Shaping a nanobody against CutA

The surface this nanobody covers on CutA, a divalent-cation tolerance protein from Sphingomonas, runs from a pair of helices, across a loop bearing proline, tyrosine and glutamate, to a neighboring set of strands. All structures and binding effects described here were computed, not measured.

Target sequence: MIALVQVTFPDRETAERIGRAAVEARLAACCNLLGQCRSIYRWRNEVETADEVVAQFKTSSIRARRLVEHLTALHPYELPAIETWEAAAAPAVEEWVALETS

Starting nanobody: EVQLVESGGGVVQPGGSLRLSCAASGFPISDYIVYWYRQAAGIERELIASINTGGLTFYVDSVKGRFTISRDNSENTMYLQMNSLRAEDTGLYYCAAELQKRGRSETENDFYWGQGTLVTVSS

Predicted starting complex, target first:
Amino acid sequence: MIALVQVTFPDRETAERIGRAAVEARLAACCNLLGQCRSIYRWRNEVETADEVVAQFKTSSIRARRLVEHLTALHPYELPAIETWEAAAAPAVEEWVALETS
Amino acid sequence: EVQLVESGGGVVQPGGSLRLSCAASGFPISDYIVYWYRQAAGIERELIASINTGGLTFYVDSVKGRFTISRDNSENTMYLQMNSLRAEDTGLYYCAAELQKRGRSETENDFYWGQGTLVTVSS
Repeated sequence: MIALVQVTFPDRETAERIGRAAVEARLAACCNLLGQCRSIYRWRNEVETADEVVAQFKTSSIRARRLVEHLTALHPYELPAIETWEAAAAPAVEEWVALETS
Repeated sequence: EVQLVESGGGVVQPGGSLRLSCAASGFPISDYIVYWYRQAAGIERELIASINTGGLTFYVDSVKGRFTISRDNSENTMYLQMNSLRAEDTGLYYCAAELQKRGRSETENDFYWGQGTLVTVSS
């Protein structure tokens, strides 16, 4: 099993900067930028829209909490949406993720 | 005019301490996430510590327990206390500040860098 962590950012530059920092710190094996999304959400009693960039990280189950701490602390949003789940992966991918997050 | 100015760098022996300061002008750091980055020779800048507007801190593993980031919003200044310094801590230390967004619809992108202050840890 590996851990997947998904988060949206206000733009690609922010996603790349924060994603790079996480990989360099060995908090994630990779950061995939999945593309733009149009978010529709309720905030302070108003329904708002925004363009965002979706990022997905692959990390080990052991490092997932540290990765979420990193993302929360560095994120430019007051309340970033960060989701985590576990996924089965090919054995070689599990080994790679474990190695790069050690 | 917007400026971040680092100070407090210098030469120190292994095991020693330094305190870096980063004075902001032209904007209130109280609205900003503040960072310290370091850059060793021939390597890209790496994030080492951050503190957001609510006081939540993050440290990379290599400095956690030895370095403390803090801010003084009334003096518009941020700090990095560096203890138990090691040779591998040698490098240029940059402060940075990024506007914290209260909602996702805010599109303003304020990110500022300082000029760097050199820290050398050698015997």

Numbering is sequential along each chain, with no antibody scheme applied. The starting design served as the first lead.

The first trial was Y35L+R104F+F111Q. In the binder, Y35 hydrogen-bonded to the backbone of target L74, R104 lay against target Y41 and Y77 and formed a salt bridge with E52, and F111 rested on target R17. On a quick pass, the combination seemed to hurt predicted binding. The variant could not be placed reliably on CutA, so no single change could be blamed.

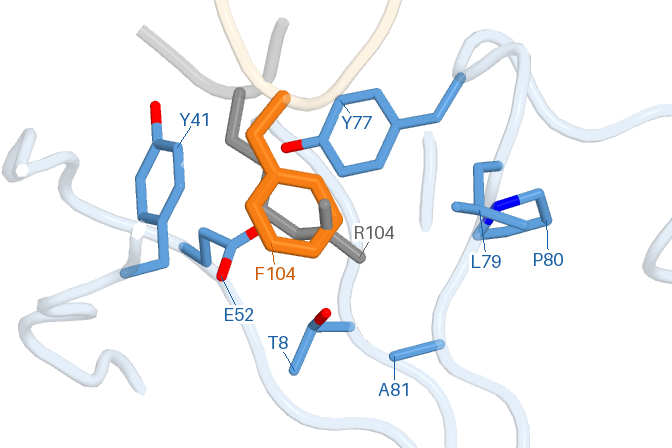
R104F near target Y41, E52, Y77 and L79, with the old side chain in gray, the new one in orange and target residues in blue. Throughout, dashed lines are the polar contacts of just the one model drawn; the discussion ignores those that don't recur across predictions.

Next came Q100I+G103S in CDR3, where Q100 touched target E78 and G103 only grazed target Y41 and W43. The prediction classed the pair as affinity-enhancing, and it became the current lead. I100 added contact with target Y77, and S103 hydrogen-bonded to target E48. A nonpolar side chain plausibly suited the tyrosine ring, though neither change was tested alone.

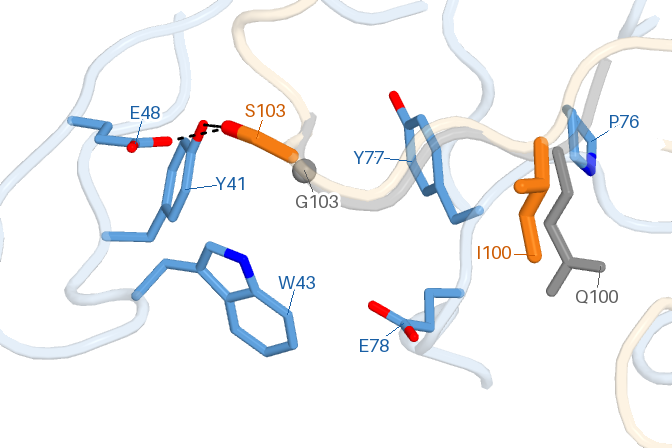
Q100I+G103S near target Y41, W43, E48, Y77 and E78.

E98D shortened a CDR3 acid that formed a salt bridge with target R17. Taken alone, it was predicted to bind more tightly than the current lead, and it was kept. The bridge survived, while binder Y37 gained contact with R17 and binder E44 paired with target R20. The shorter acid may have let the framework settle closer to that helix.

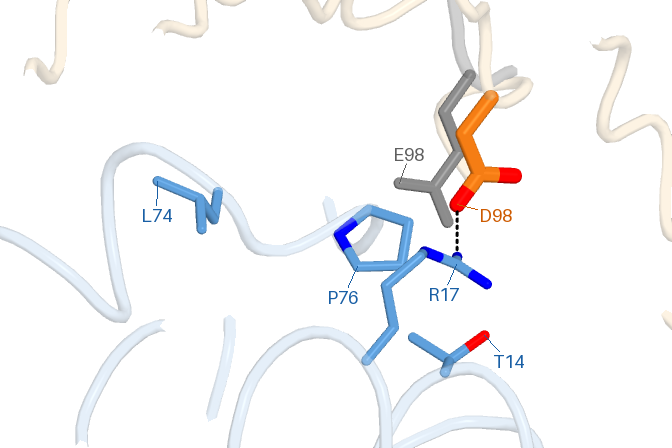
E98D near target T14, R17, L74 and P76.

F111W enlarged the CDR3 ring lying against target R17. The variant lost predicted affinity and was dropped. Tryptophan still touched R17, but the framework lost contacts with target R17, R20 and A21, suggesting that the extra bulk nudged it away.

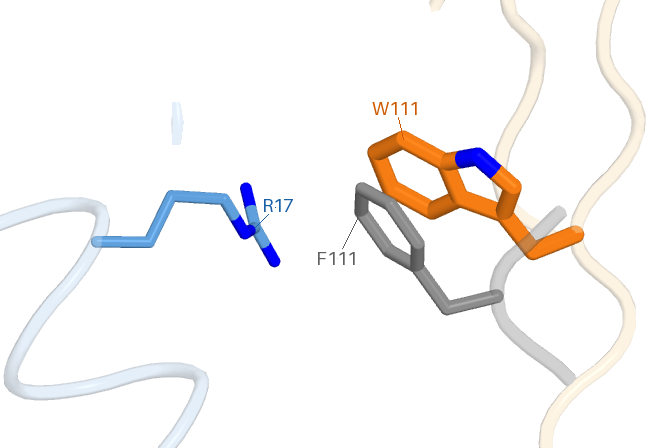
F111W beside target R17.

S105A removed a CDR3 hydroxyl that hydrogen-bonded to target E48. In the current lead it seemed inconsequential for modelled binding and was not adopted. Alanine touched E48 and preserved the backbone hydrogen bond to target Y41, so the hydroxyl was probably dispensable.

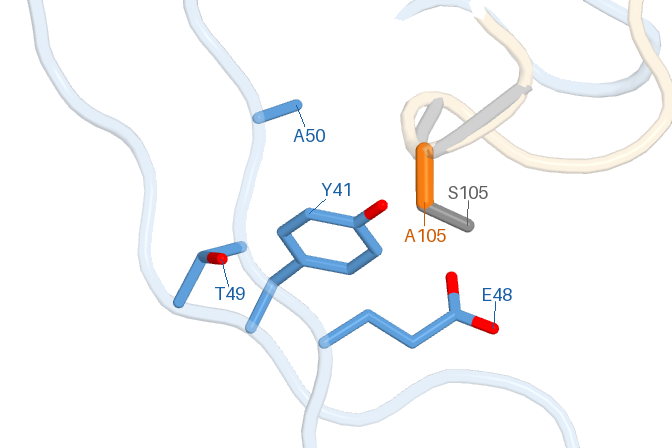
S105A near target Y41, E48, T49 and A50.

L56W replaced a CDR2 leucine resting on target A73. It amounted to a predicted downgrade, and leucine stayed. The tryptophan hardly reached A73, perhaps because its large, rigid ring fitted poorly at this end of the helix.

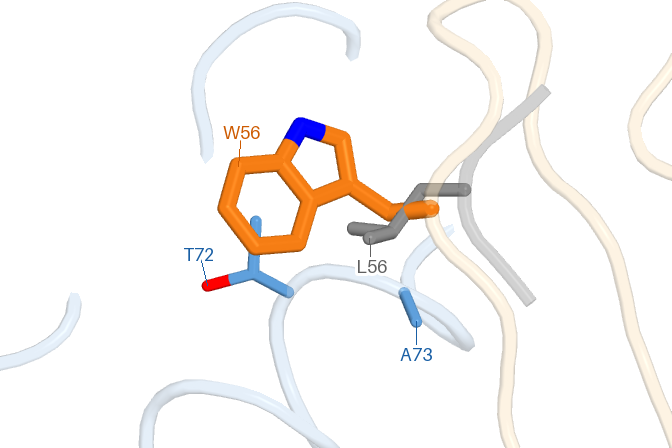
L56W beside target T72 and A73.

L56Q+L99K+K101R changed that same leucine and two CDR3 residues. L99 only brushed target P76, while K101 touched target P10 and Y77 and paired its backbone with those of P76 and E78. At first look the trio seemed to help computed binding, and all three were carried forward. R101 kept the lysine's contacts and added packing against P76, while Q56 and K99 scarcely met the target. Replacing two leucines with polar residues may have suited these peripheral sites, but the trial did not separate the effects.

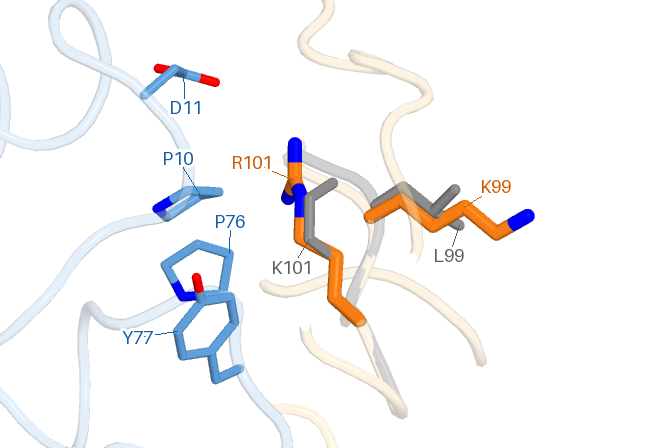
K101R and L99K near target P10, D11, P76 and Y77.

R104P replaced the CDR3 arginine that formed a salt bridge with target E52 and a hydrogen bond to the backbone of target L79. It was classed as affinity-neutral in the prediction, and arginine stayed. Proline lost both bonds but still nestled against target Y41, E52 and Y77, and binder S103 gained contact with target W43. Fit may have mattered more than charge here.

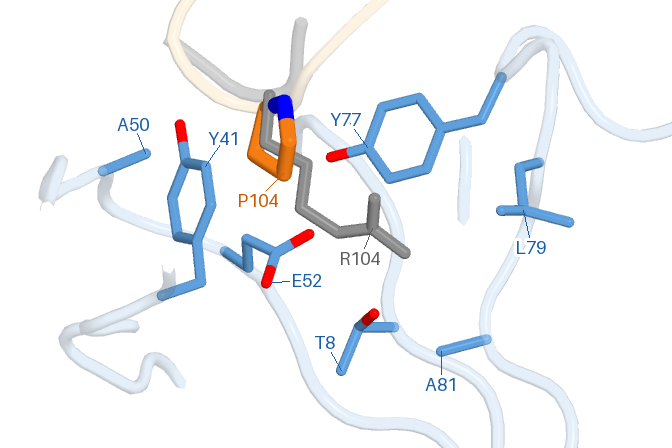
R104P near target Y41, E52, Y77 and L79.

S50D+F58P altered CDR2, where S50 lightly touched target A73 and L74 and F58 lay against target H70. This variant was expected to bind far less tightly than the current lead and was discarded. D50 pressed against L74, and P58 touched A73 instead of H70. Likely costs included a charge beside a nonpolar side chain, a lost aromatic ring and proline's restriction of the backbone.

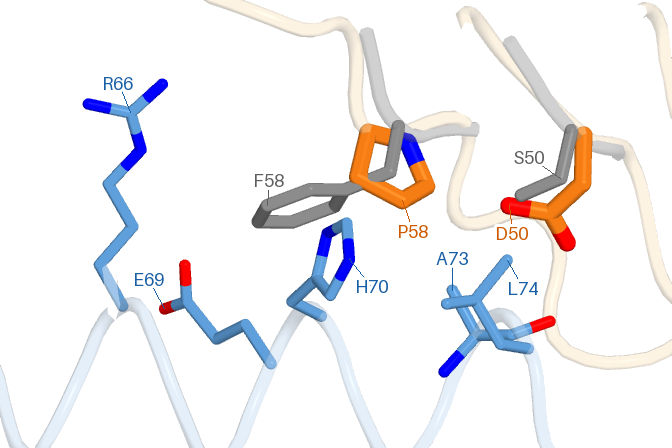
S50D+F58P near target R66, H70, A73 and L74.

R101K restored lysine where the binder's arginine touched target P10, P76 and Y77. The variant roughly kept its predicted affinity, so the current lead retained arginine. Lysine gave up the packing against P76 but held both backbone bonds. Arginine alone was therefore unlikely to explain the earlier trio's gain.

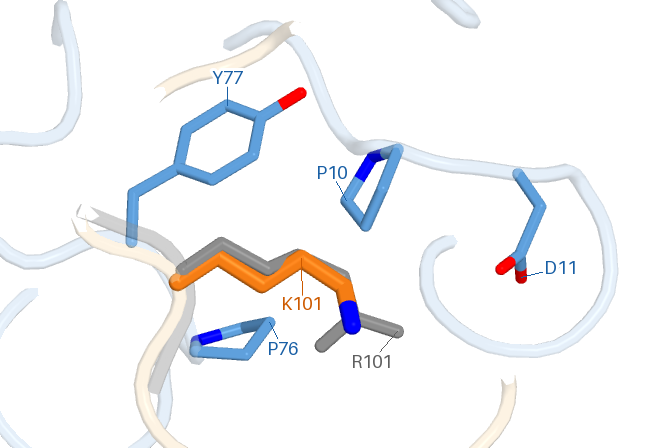
R101K near target P10, D11, P76 and Y77.

I33V trimmed a CDR1 residue in contact with target H75 and P76. Placed in the current lead, it seemed favorable to predicted binding and was adopted. Valine touched target L74 instead, and CDR2 gained contacts, including a hydrogen bond from binder N52 to the backbone of target T72. Removing one carbon may have let the neighboring loop seat better.

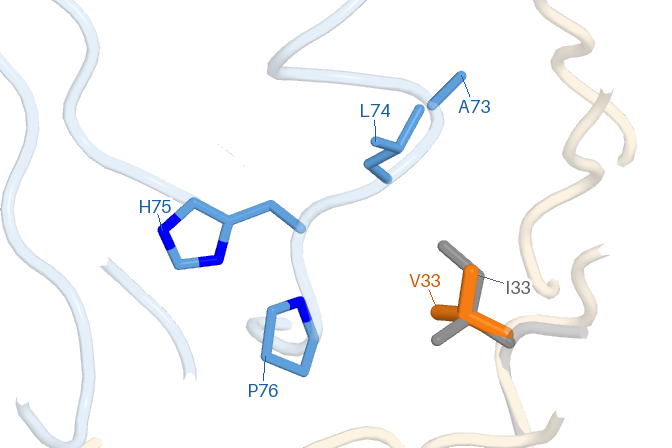
I33V near target A73, L74, H75 and P76.

V33I+R101M changed the valine on target L74 and the arginine on target P76 and Y77. This was a large predicted downgrade, and neither change was kept. I33 shifted to P76 and binder N52 lost its hold on the helix, while M101 preserved the backbone pairing. Undoing the valine's benefit probably contributed, and any cost of losing the charge at 101 could not be separated out.

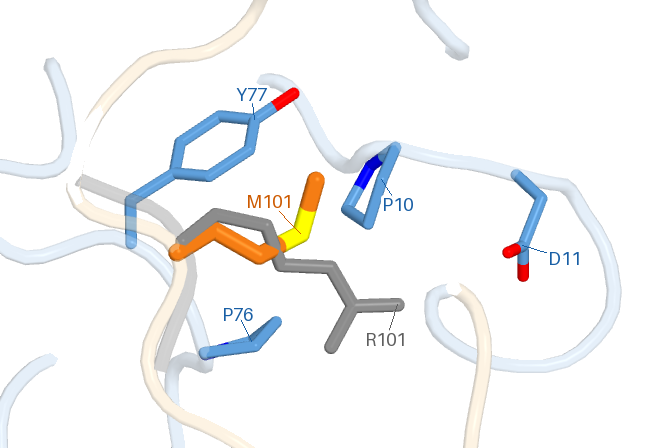
R101M near target P10, D11, P76 and Y77.

S30R added a charge at a CDR1 site with no lasting target contact. A quick pass suggested no change in computed binding, and serine stayed. Arginine found no steady partner either, which probably explained the result.

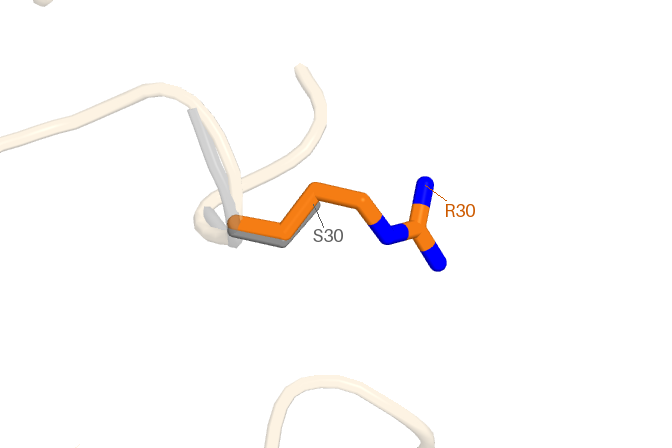
S30R, with no target residue close enough to be drawn.

I100F put a ring where the binder's isoleucine lay along target P76, Y77 and E78. Its predicted classification was affinity-reducing, and it was dropped. Phenylalanine lost P76, and binder V33, S50 and N52 lost contacts with the adjoining helix. The ring was probably too bulky for both patches to fit at once.

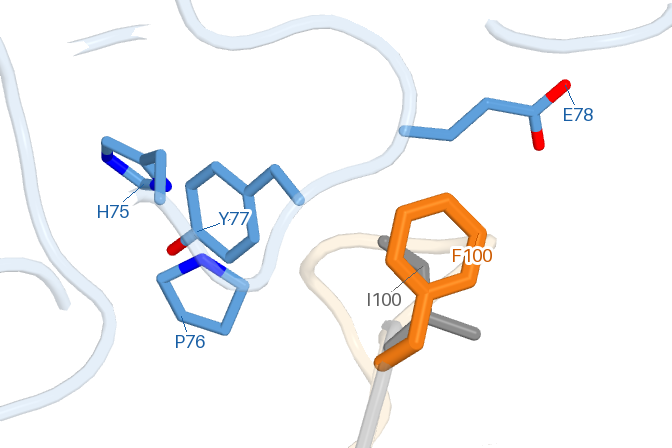
I100F near target H75, P76, Y77 and E78.

Y35S+Y59H replaced two binder tyrosines. Y35 in CDR1 touched target L74 and bonded to its backbone, while Y59 in CDR2 used its own backbone to bond to target R66. The variant was predicted to bind more tightly than the current lead and replaced it. S35 only skimmed L74, and H59 kept the backbone bond. Binder S50 gained a hydrogen bond to the backbone of target A73, and binder V60 reached target A25. A smaller residue at 35 may have allowed a closer approach, though only the pair was tested.

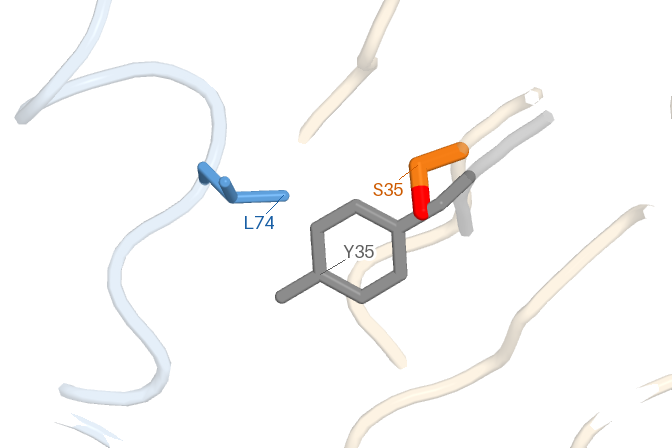
Y35S beside target L74.

S105L revisited the CDR3 serine bonded to target Y41 and E48. The variant held its modelled affinity and was not adopted. Leucine lost both hydrogen bonds and leaned on E48, again suggesting a tolerant position.

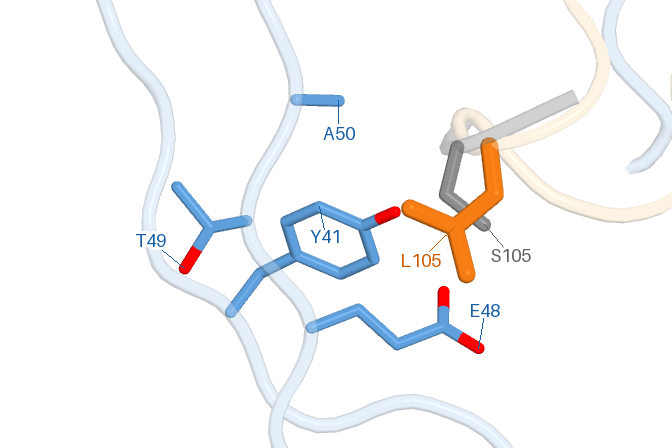
S105L near target Y41, E48, T49 and A50.

S50L+F58W enlarged two CDR2 residues. S50 bonded to the backbone of target A73, and F58 sat among target L27, R66, E69 and H70. In the current lead, the pair seemed strongly unfavorable to predicted binding and was rejected. L50 lost the hydrogen bond, W58 traded R66 and E69 for target A25, and binder N52 lost its bond to target T72. This patch probably had little room for added bulk.

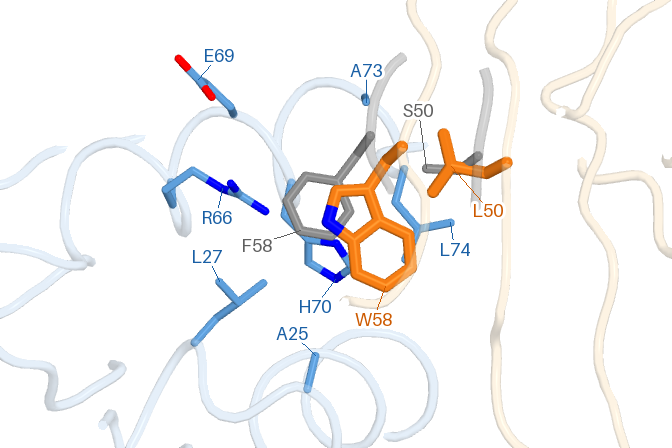
S50L+F58W near target A25, L27, H70, A73 and L74.

S103I+N109D changed CDR3 residues that hydrogen-bonded to target E48 and D11, respectively. It was best read as a neutral change for predicted binding and was not kept. I103 made only glancing contacts, and D109 sat near the like charge of target E13. The contacts did not explain why this cost so little.

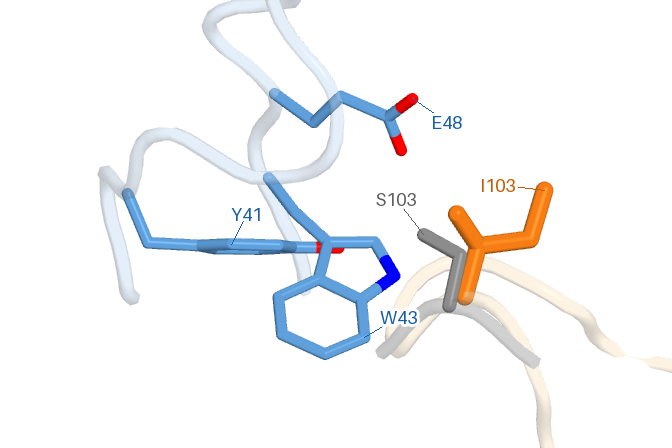
S103I near target Y41, W43 and E48.

The best design overall carried I33V+Y35S+L56Q+Y59H+E98D+L99K+Q100I+K101R+G103S. Its predicted binding was far better than the starting nanobody's, and its interface was modelled with confidence.

Final sequence: EVQLVESGGGVVQPGGSLRLSCAASGFPISDYVVSWYRQAAGIERELIASINTGGQTFHVDSVKGRFTISRDNSENTMYLQMNSLRAEDTGLYYCAADKIRRSRSETENDFYWGQGTLVTVSS

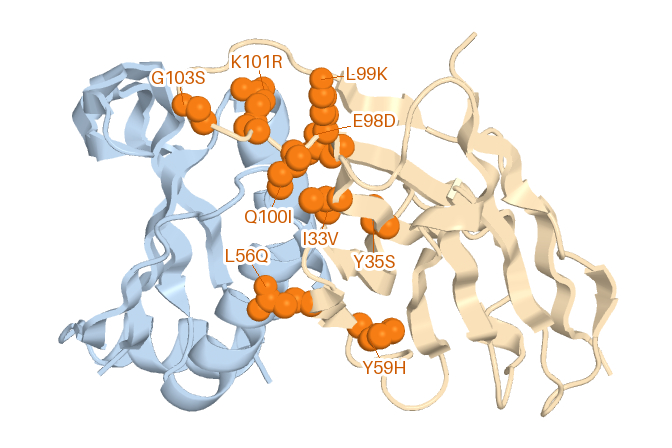
The final complex, with the target in pale blue, the binder in pale orange and side chains that differ from the start as orange spheres.

Along the target's P76 to E78 loop, the predictions favored backbone pairing from a lysine or arginine at binder position 101, next to a medium-sized nonpolar residue such as isoleucine at 100. Target R17 was best served by a short acid at binder 98 and phenylalanine at 111. Against the helix ending at target L74, the favored binder had compact residues at 33, 35 and 50, a hydrogen-bonding N52 and phenylalanine at 58, with D61 pairing with target R63 and R66. Binder positions 30, 104 and 105 tolerated the single changes tried.

The predictions argued against larger aromatic rings at binder 56, 100 and 111, and strongly against both attempts to replace S50 and F58 together. Overall they favored modest side chains that appeared to let several parts of the nanobody sit against CutA at once.